# Shaping a minibinder against a DUF4142 domain-containing protein

The starting design is a helical minibinder of 90 residues that lies against the helices and neighbouring loops of its target, a DUF4142 domain-containing protein. All structures and binding effects described here are computed, and only experiments could confirm them.

Target sequence: MKKYALLMVLSAFIATFAHAQTTDTVTTNFVKNAALGGMKEVAAGKLAEQKGTSASVKAFGKQMITDHTMANEKLAKIAKSKGYMVPKTTPPASPLLTKTSGAMFDKNYVTMMIADHKQTIAIFEKASTQSKDADIKAFATQTLPKLKHHLSMVESIASSMKLKM

Starting binder sequence: QSRLEKMFEKMLGANEGKDEEELEIFKNVFQPSYEKFEKLQKELKNTTDEETRKELEEEREDNYYYFVVMMIHHAERNGNEELYEFFFEQ

Backbone model:
């Protein structure tokens, strides 16, 4: 059973990879993923300011707008100077945020922001050690402390909400 | 095959053959949440005290919801529509 399920996934995956390029994929994947993530975090922060019911959720949302707008601008400047492609439009906001309200919105936002920052920290840690572009490596290294602080903040909010994730 | 086992197998399929970044996220973010869910399931089978069971059930619900949200977010971030649809229906 698992052998055949894995084989089907690998087959579709191999077809996609037939077009892979031989470049510094750590750097190019980082630029794309960090730019998309940062745009989504700013958009989600705006929703938290608008729809959040607790003061801490609204305040965290405002912090996300401020800090990720600054980080996005720094990354965009590096990408422009180096010719890296950056997404031009913000991805759609998650239905977990757009289709919920009240306490459920707060729970979804806090839960999603914890998941987002854990994944983002992993992406930034990889770039900080493995990117072959010195400016990207420095950007990732310099941004990591703030990302970890954000995670600590939102985990504290989750704890005050008595979420046992 | 249980629902949890199907979700775990879907998660494994999504990460097999991925680069080391995806594997790092799997090992440090996704796998601990899945393992916590299984631990809570086993504890509930061996617990008869109603107050303790209620607390464990609430923790299992929070952990399950967190796991689903993590997977939806991962799917959205990577543009994986198949994975998104699978977990969004949970």
């Amino acid at each position: 059973m698992k052998k055949y399920a894995l084989l089907m996934v690998l087959s579709a995956f191999i077809a996609t990879f037939a077009h892979a390029q031989t470049t510094d994929t750590v750097t190019t994947n980082f630029v794309k993923n960090a730019a998309l993530g940062g745009m989504k975090e700013v958009a989600a922060g705006k929703l938290a300011e608008q729809k959040g019911t607790s003061a801490s959720v609204k305040a965290f949302g405002k912090q996300m707008i401020t800090d990720h707008t600054m980080a996005n601008e720094k990354l965009a400047k590096i990408a422009k100077s180096k010719g890296y492609m950056v997404p031009k439009t913000t991805p759609p906001a998650s239905p977990l945020l757009t289709k919920t309200s009240g306490a459920m919105f707060d729970k979804n936002y806090v839960t999603m922001m914890i998941a987002d920052h854990k994944q983002t920290i992993a992406i930034f840690e990889k770039a900080s050690t493995q990117s072959k572009d010195a400016d990207i490596k420095a950007f990732a290294t310099q941004t990591l402390p703030k990302l970890k602080h954000h995670l600590s903040m939102v985990e504290s909010i989750a704890s005050s909400m008595k979420l046992k994730m | 095959q249980s629902r949890l086992e199907k979700m775990f197998e879907k998660m494994l399929g999504a990460n097999e053959g991925k680069d080391e970044e995806e594997l790092e996220i799997f090992k440090n973010v996704f796998q601990p949440s899945y393992e916590k869910f299984e631990k809570l399931q086993k504890e509930l089978k061996n617990t008869t005290d109603e107050e303790t069971r209620k607390e464990l059930e609430e923790e299992r619900e929070d952990n399950y919801y967190y796991f689903v949200v993590m997977m939806i977010h991962h799917a959205e971030r990577n543009g994986n529509e198949e994975l998104y649809e699978f977990f969004f229906e949970q």

Binder helix 3 supplies most of the interface. In its middle, Y66, V69, M70 and I72 cover a largely nonpolar target surface formed by L96, T111, M112, I114, A115 and M165. At one end, binder E59 and D62 meet the target's C-terminal tail. At the other, binder H73, E76 and R77 face a polar patch made of target K40, S94, D116 and T120. Helix 2 runs alongside, reaching target K118, Q119, K126 and the tail, while helix 4 touches target P95.

Each variant is compared with the baseline, meaning the best design so far, which is initially the starting design.

## The polar patch and its neighbours

With H73→N, predicted binding is stronger. The binder's histidine rests against target D116 and hydrogen-bonds to it. Asparagine keeps both interactions and adds a hydrogen bond to target K40. An amide can donate and accept at once, which plausibly suits a site between an acid and a lysine. In binder helix 4, Y84 also replaces F88 as the contact for target P95. This variant becomes the baseline.

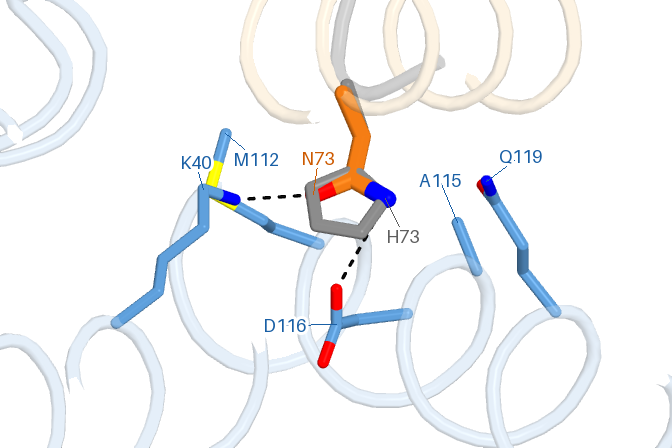
Binder H73→N near target K40 and D116, with the old side chain in gray, the new one in orange and target residues in blue. In every panel, a dashed line is a polar contact in that particular model; the description keeps to bonds found in a majority of the models.

E21→D leaves predicted binding about the same. In the current baseline, this helix 2 glutamate hydrogen-bonds to target N33. The shorter aspartate instead lies against target K126 and forms a salt bridge with it. Trading one polar partner for another may be a roughly even exchange, and the mutation is not kept.

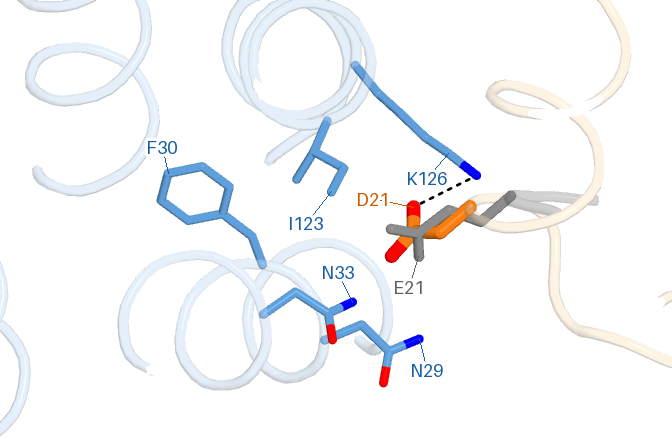
Binder E21→D with target N29, N33 and K126.

The pair E21→D + R77→M ranks lower. Binder D21 again pairs with target K126. The arginine at binder position 77 forms a salt bridge with target D116 and hydrogen bonds to target T120 and the backbone of N33, whereas methionine merely leans on target K40. Since E21→D alone is neutral, losing the arginine's polar network is the likely cost. Neither mutation is retained.

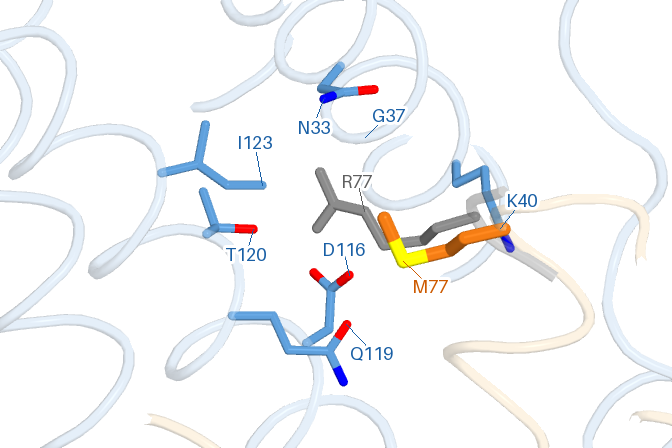
Binder R77→M among target N33, K40, D116 and T120.

M70→L is predicted to weaken binding. Both side chains sit against target A115, and a few contacts even appear elsewhere, including a hydrogen bond from binder D19 to target N29. The contacts therefore do not explain the result, although branched leucine may fit less comfortably than flexible methionine. The baseline keeps M70.

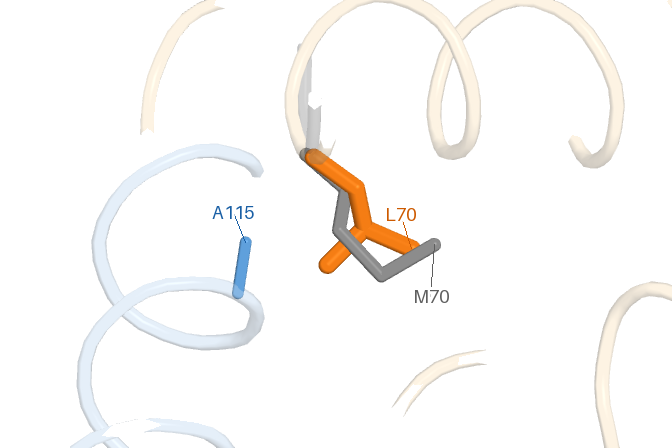
Binder M70→L beside target A115.

## The target's tail and the flanking helices

E59→R + Y66→M is expected to be a stronger binder. Binder position 59 touches target K164 with either charge, and M66 covers the same target residues as the tyrosine: T111, I114, A115 and M165. The new contacts arise elsewhere. Binder N63 hydrogen-bonds to the backbone of target K164 and touches M165, and binder E24 forms a salt bridge with target K126. A slimmer side chain at 66 may let the tail settle closer, but this variant cannot separate the effects of its mutations. Both enter the baseline.

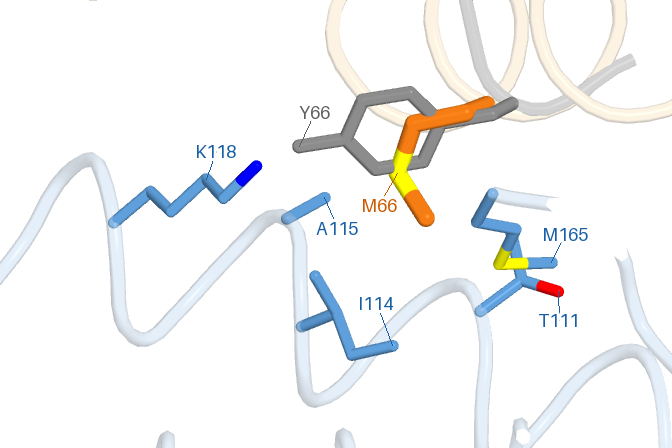
Binder Y66→M with target T111, I114, A115 and M165.

L56→V makes no appreciable difference to predicted binding. Neither leucine nor valine at this helix 3 position keeps in touch with the target, so a modest change of size has little to act on. The binder retains L56.

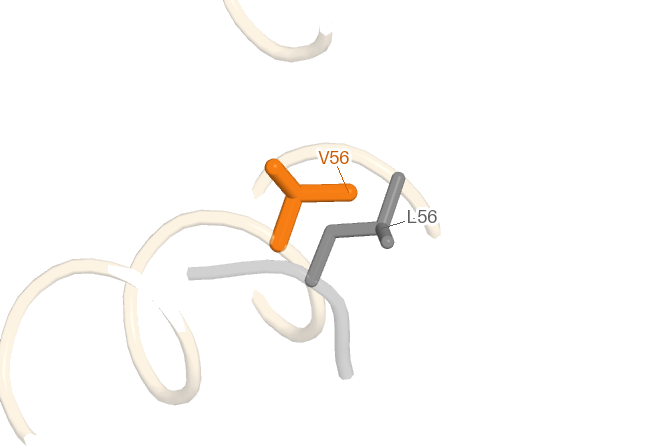
Binder L56→V, with no target residue near enough to be drawn.

The combination N15→V + E21→D + R59→E is predicted to bind more tightly. Binder position 15, in helix 1, has no lasting contact with the target before or after. In this baseline, binder E21 touches and hydrogen-bonds to target N29. Aspartate preserves that and adds a salt bridge with target K126, so here it gains a partner without giving one up. Binder position 59 returns to its original glutamate and still touches target K164.

Smaller adjustments follow: binder D62 shifts its side-chain contact from target K164 to L163, and binder R77 comes against target G37, while binder F30 and N63 lose touch with target Q119 and M165, respectively. The added salt bridge is a plausible contributor, but E21→D was neutral earlier and no mutation is isolated here. All three are carried forward.

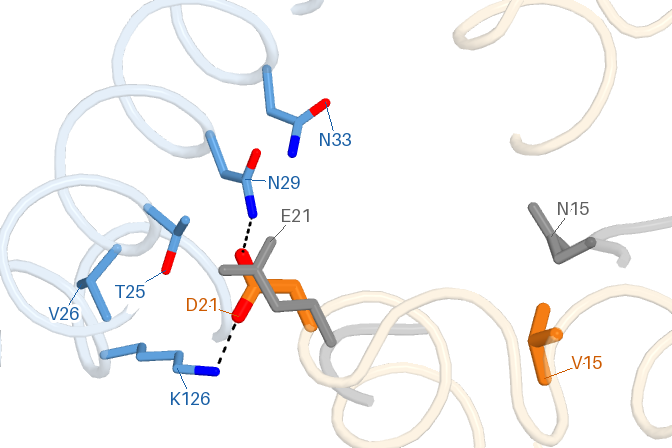
Binder E21→D and N15→V, with target T25, N29, N33 and K126.

Predicted binding is weaker with K36→M. The lysine on binder helix 2 hydrogen-bonds to the backbone of target M165, at the very end of the chain. Methionine has a similar reach but no amino group to donate that bond, and it finds no stable replacement contact. This suggests that the lysine helps tether the tail, and it stays in the baseline.

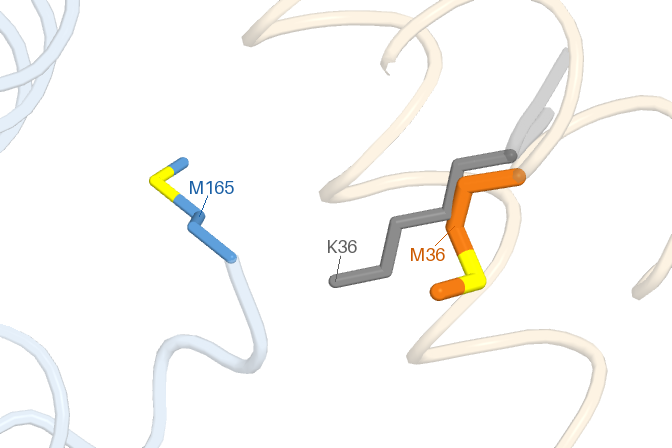
Binder K36→M near target M165.

## Along helix 3 and into helix 4

D62→I + R77→M ranks far lower. In the baseline, binder D62 touches target L163 and hydrogen-bonds to the backbone of K164, while binder R77 links target N33, D116 and T120. The variant cannot be placed reliably on the target, so its own contacts cannot be interpreted. Removing polar attachments at both ends of the helix 3 interface may leave too little to fix its position. The variant is set aside.

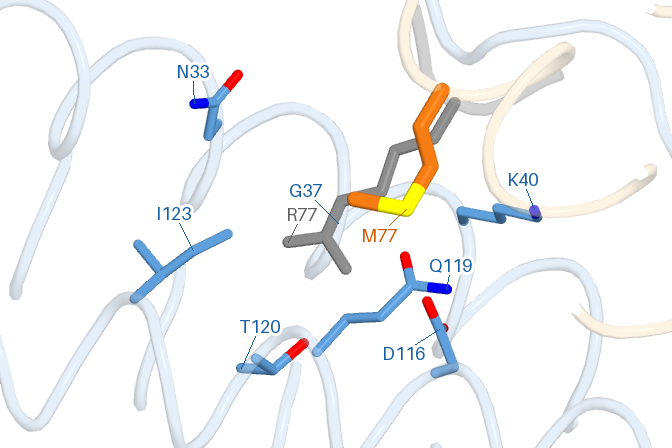
Binder R77→M with target N33, G37, D116 and T120.

M70→L, tested on the present baseline, again gives weaker predicted binding. Leucine still meets target A115, and its backbone gains a hydrogen bond to target Q119. However, binder H74 loses its own bond to Q119, and binder R77 loses contact with target G37. The same outcome in two backgrounds suggests that methionine's shape fits this spot better, so M70 remains.

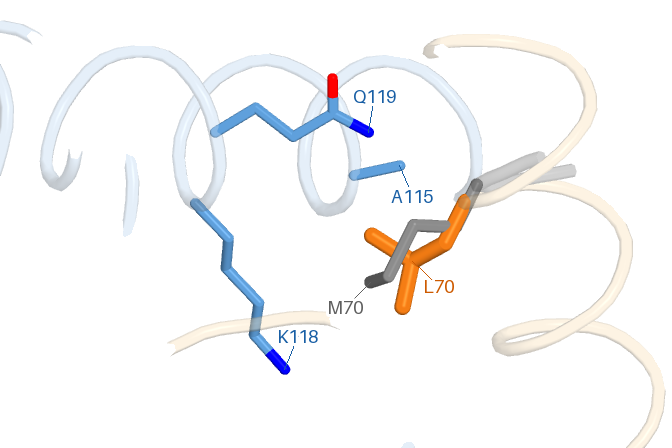
Binder M70→L with target A115, K118 and Q119.

F88→L is expected to be a weaker binder. The phenylalanine on binder helix 4 now rests against target L96, at the edge of the nonpolar surface, and leucine fails to hold that contact. The larger ring probably supplies the necessary reach. Binder E76 gains some contact with target K40 while binder R77 leaves target G37. The baseline is unchanged.

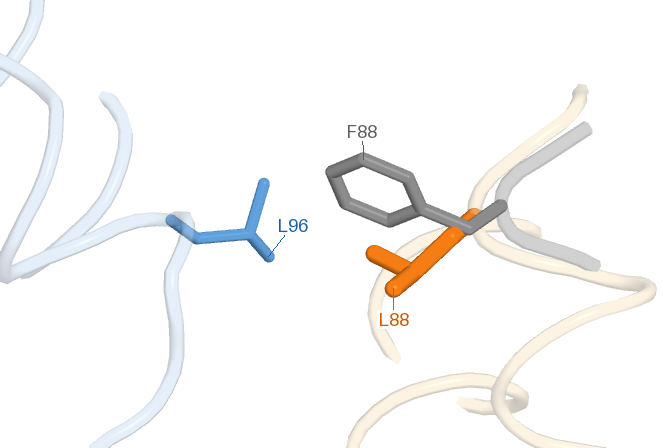
Binder F88→L beside target L96.

With D62→I + V69→I + R77→M, predicted binding is much weaker. Binder I62 touches target L163 and M165 but lacks the hydrogen bond to the tail. Binder I69 keeps the valine's contacts with target L96, T111 and M112 and adds A115. Binder M77 touches target N33 and I123 and makes a backbone hydrogen bond to K32, but the links to D116 and T120 are gone. Helix 2 also loses contacts with target N29, K118 and Q119.

The extra nonpolar contact apparently cannot repay these losses. Because the other two mutations already fare poorly together, this says little about V69→I itself. None is adopted.

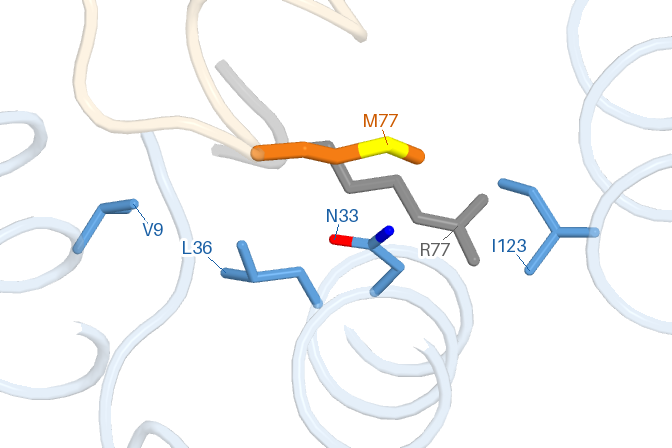
Binder R77→M near target N33, L36 and I123, with the old binder laid onto the new pose.

D62→L on its own is predicted to bind far more weakly. Leucine only grazes target K107 and M165, and the aspartate's hydrogen bond to the backbone of target K164 disappears. Binder N63 loses its bond to that backbone too, and binder E24 parts from target K126. Leucine resembles aspartate in shape but has no side-chain hydrogen-bond acceptor, so polarity is probably what this position needs. That also fits both variants containing D62→I. The aspartate is kept.

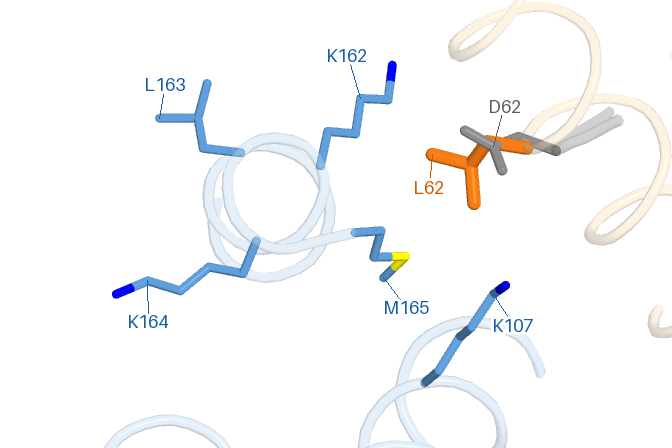
Binder D62→L with target K107, L163, K164 and M165.

Y84→L ranks about level with the baseline. The helix 4 tyrosine lies against target P95, and leucine lets that contact go, while binder H74 gains some contact with target Q119. The proline contact seems dispensable, or at least easily offset. With no clear gain, Y84 stays.

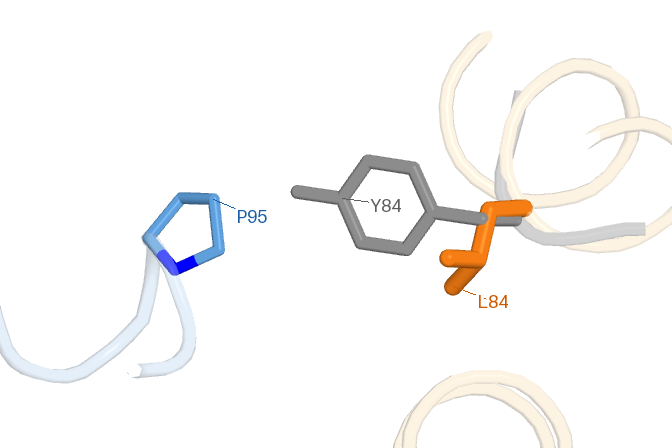
Binder Y84→L beside target P95.

## The nonpolar centre and its rims

M66→F is predicted to weaken binding. Phenylalanine touches the same target residues as methionine: T111, I114, A115 and M165. Farther away, binder D21 loses its bonds to target N29 and K126, and binder H74 loses its bond to target Q119, although binder D19 and E20 form new salt bridges with target K32 and K126, respectively. A rigid ring may shift how the binder sits, a reading consistent with the earlier gain when tyrosine was replaced alongside E59→R. The baseline keeps M66.

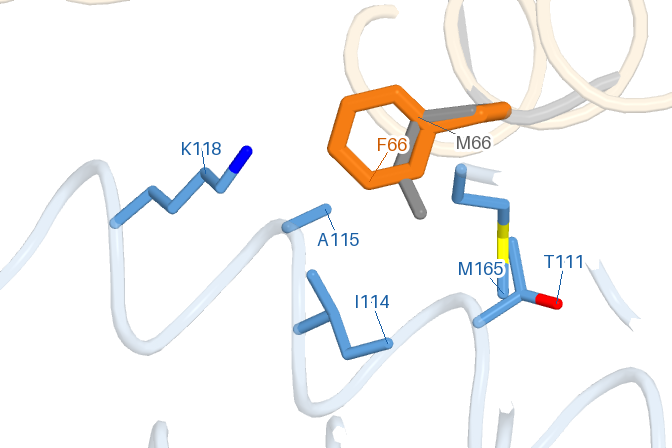
Binder M66→F with target T111, I114, A115 and M165.

The variant E76→I is expected to be a much weaker binder. The glutamate forms a salt bridge with target K40 and a hydrogen bond to target S94, whereas isoleucine only rests against S94. Neighbouring interactions go as well, with binder N73 leaving target D116 and binder H74 losing its bond to target Q119. The glutamate thus appears to help hold the whole polar patch together, and it is retained.

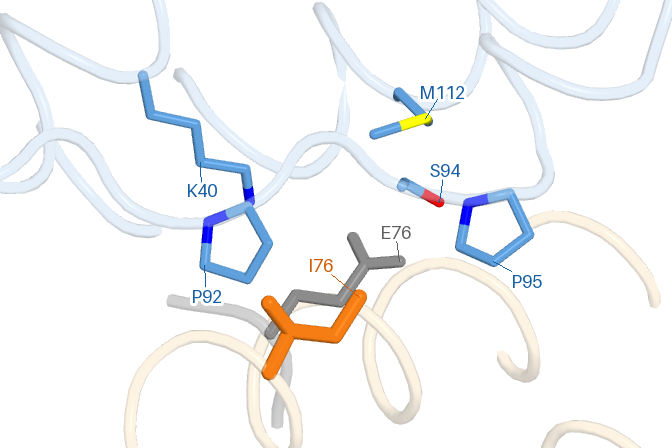
Binder E76→I among target K40, S94, P95 and M112.

K36→L + H74→K ranks much lower. Like methionine before it, leucine at binder position 36 loses the hydrogen bond to the backbone of target M165. Lysine at binder position 74 only brushes target Q119, to which the histidine hydrogen-bonds. Binder D21 also leaves target N29, and binder E24 loses its salt bridge with target K126. The earlier K36→M result makes position 36 a likely contributor, but the share due to H74→K is unknown. Neither mutation is kept.

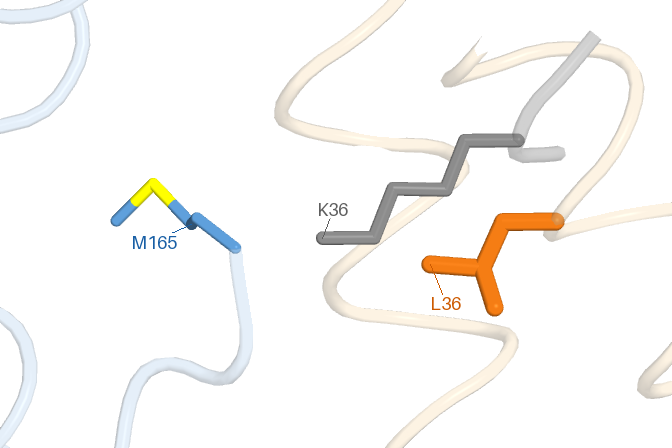
Binder K36→L near target M165.

## What the target wants from a binder

The best design is the baseline established by N15→V + E21→D + R59→E. Relative to the start it carries N15→V + E21→D + Y66→M + H73→N. It is predicted to bind far more tightly than the starting design, and its interface is modelled with confidence.

Final binder sequence: QSRLEKMFEKMLGAVEGKDEDELEIFKNVFQPSYEKFEKLQKELKNTTDEETRKELEEEREDNYYMFVVMMINHAERNGNEELYEFFFEQ

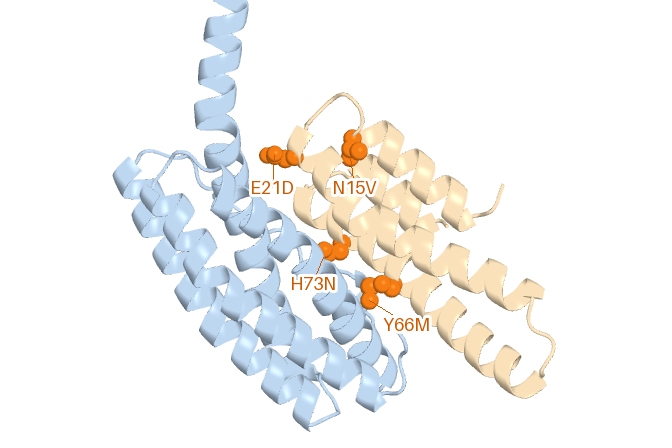
The whole final complex, with the target in pale blue, the binder in pale orange and the side chains that differ from the start as orange spheres.

The predictions favor a nonpolar centre held between polar attachments. In the centre, binder M66, V69, M70 and I72 cover the target surface from L96 to A115. Flexible methionine is preferred over phenylalanine at 66 and over leucine at 70, while the large ring of binder F88 reaches target L96 from the side.

At the target's tail, the predictions favor side chains that can hydrogen-bond to backbone, notably binder D62 and K36, supported by N63. At the polar patch they favor an amide at binder position 73 to bridge target K40 and D116, an acid at 76 for target K40 and S94, and arginine at 77 for target D116, T120 and the N33 backbone. Acidic binder residues at 21 and 24 complement target K126, though their individual value is less certain. Binder positions 56 and 84 tolerate the substitutions tried.

The main thing to avoid is replacing the polar attachments with hydrophobic side chains. Every variant that does so at binder position 36, 62, 76 or 77 has weaker predicted binding, often by a wide margin.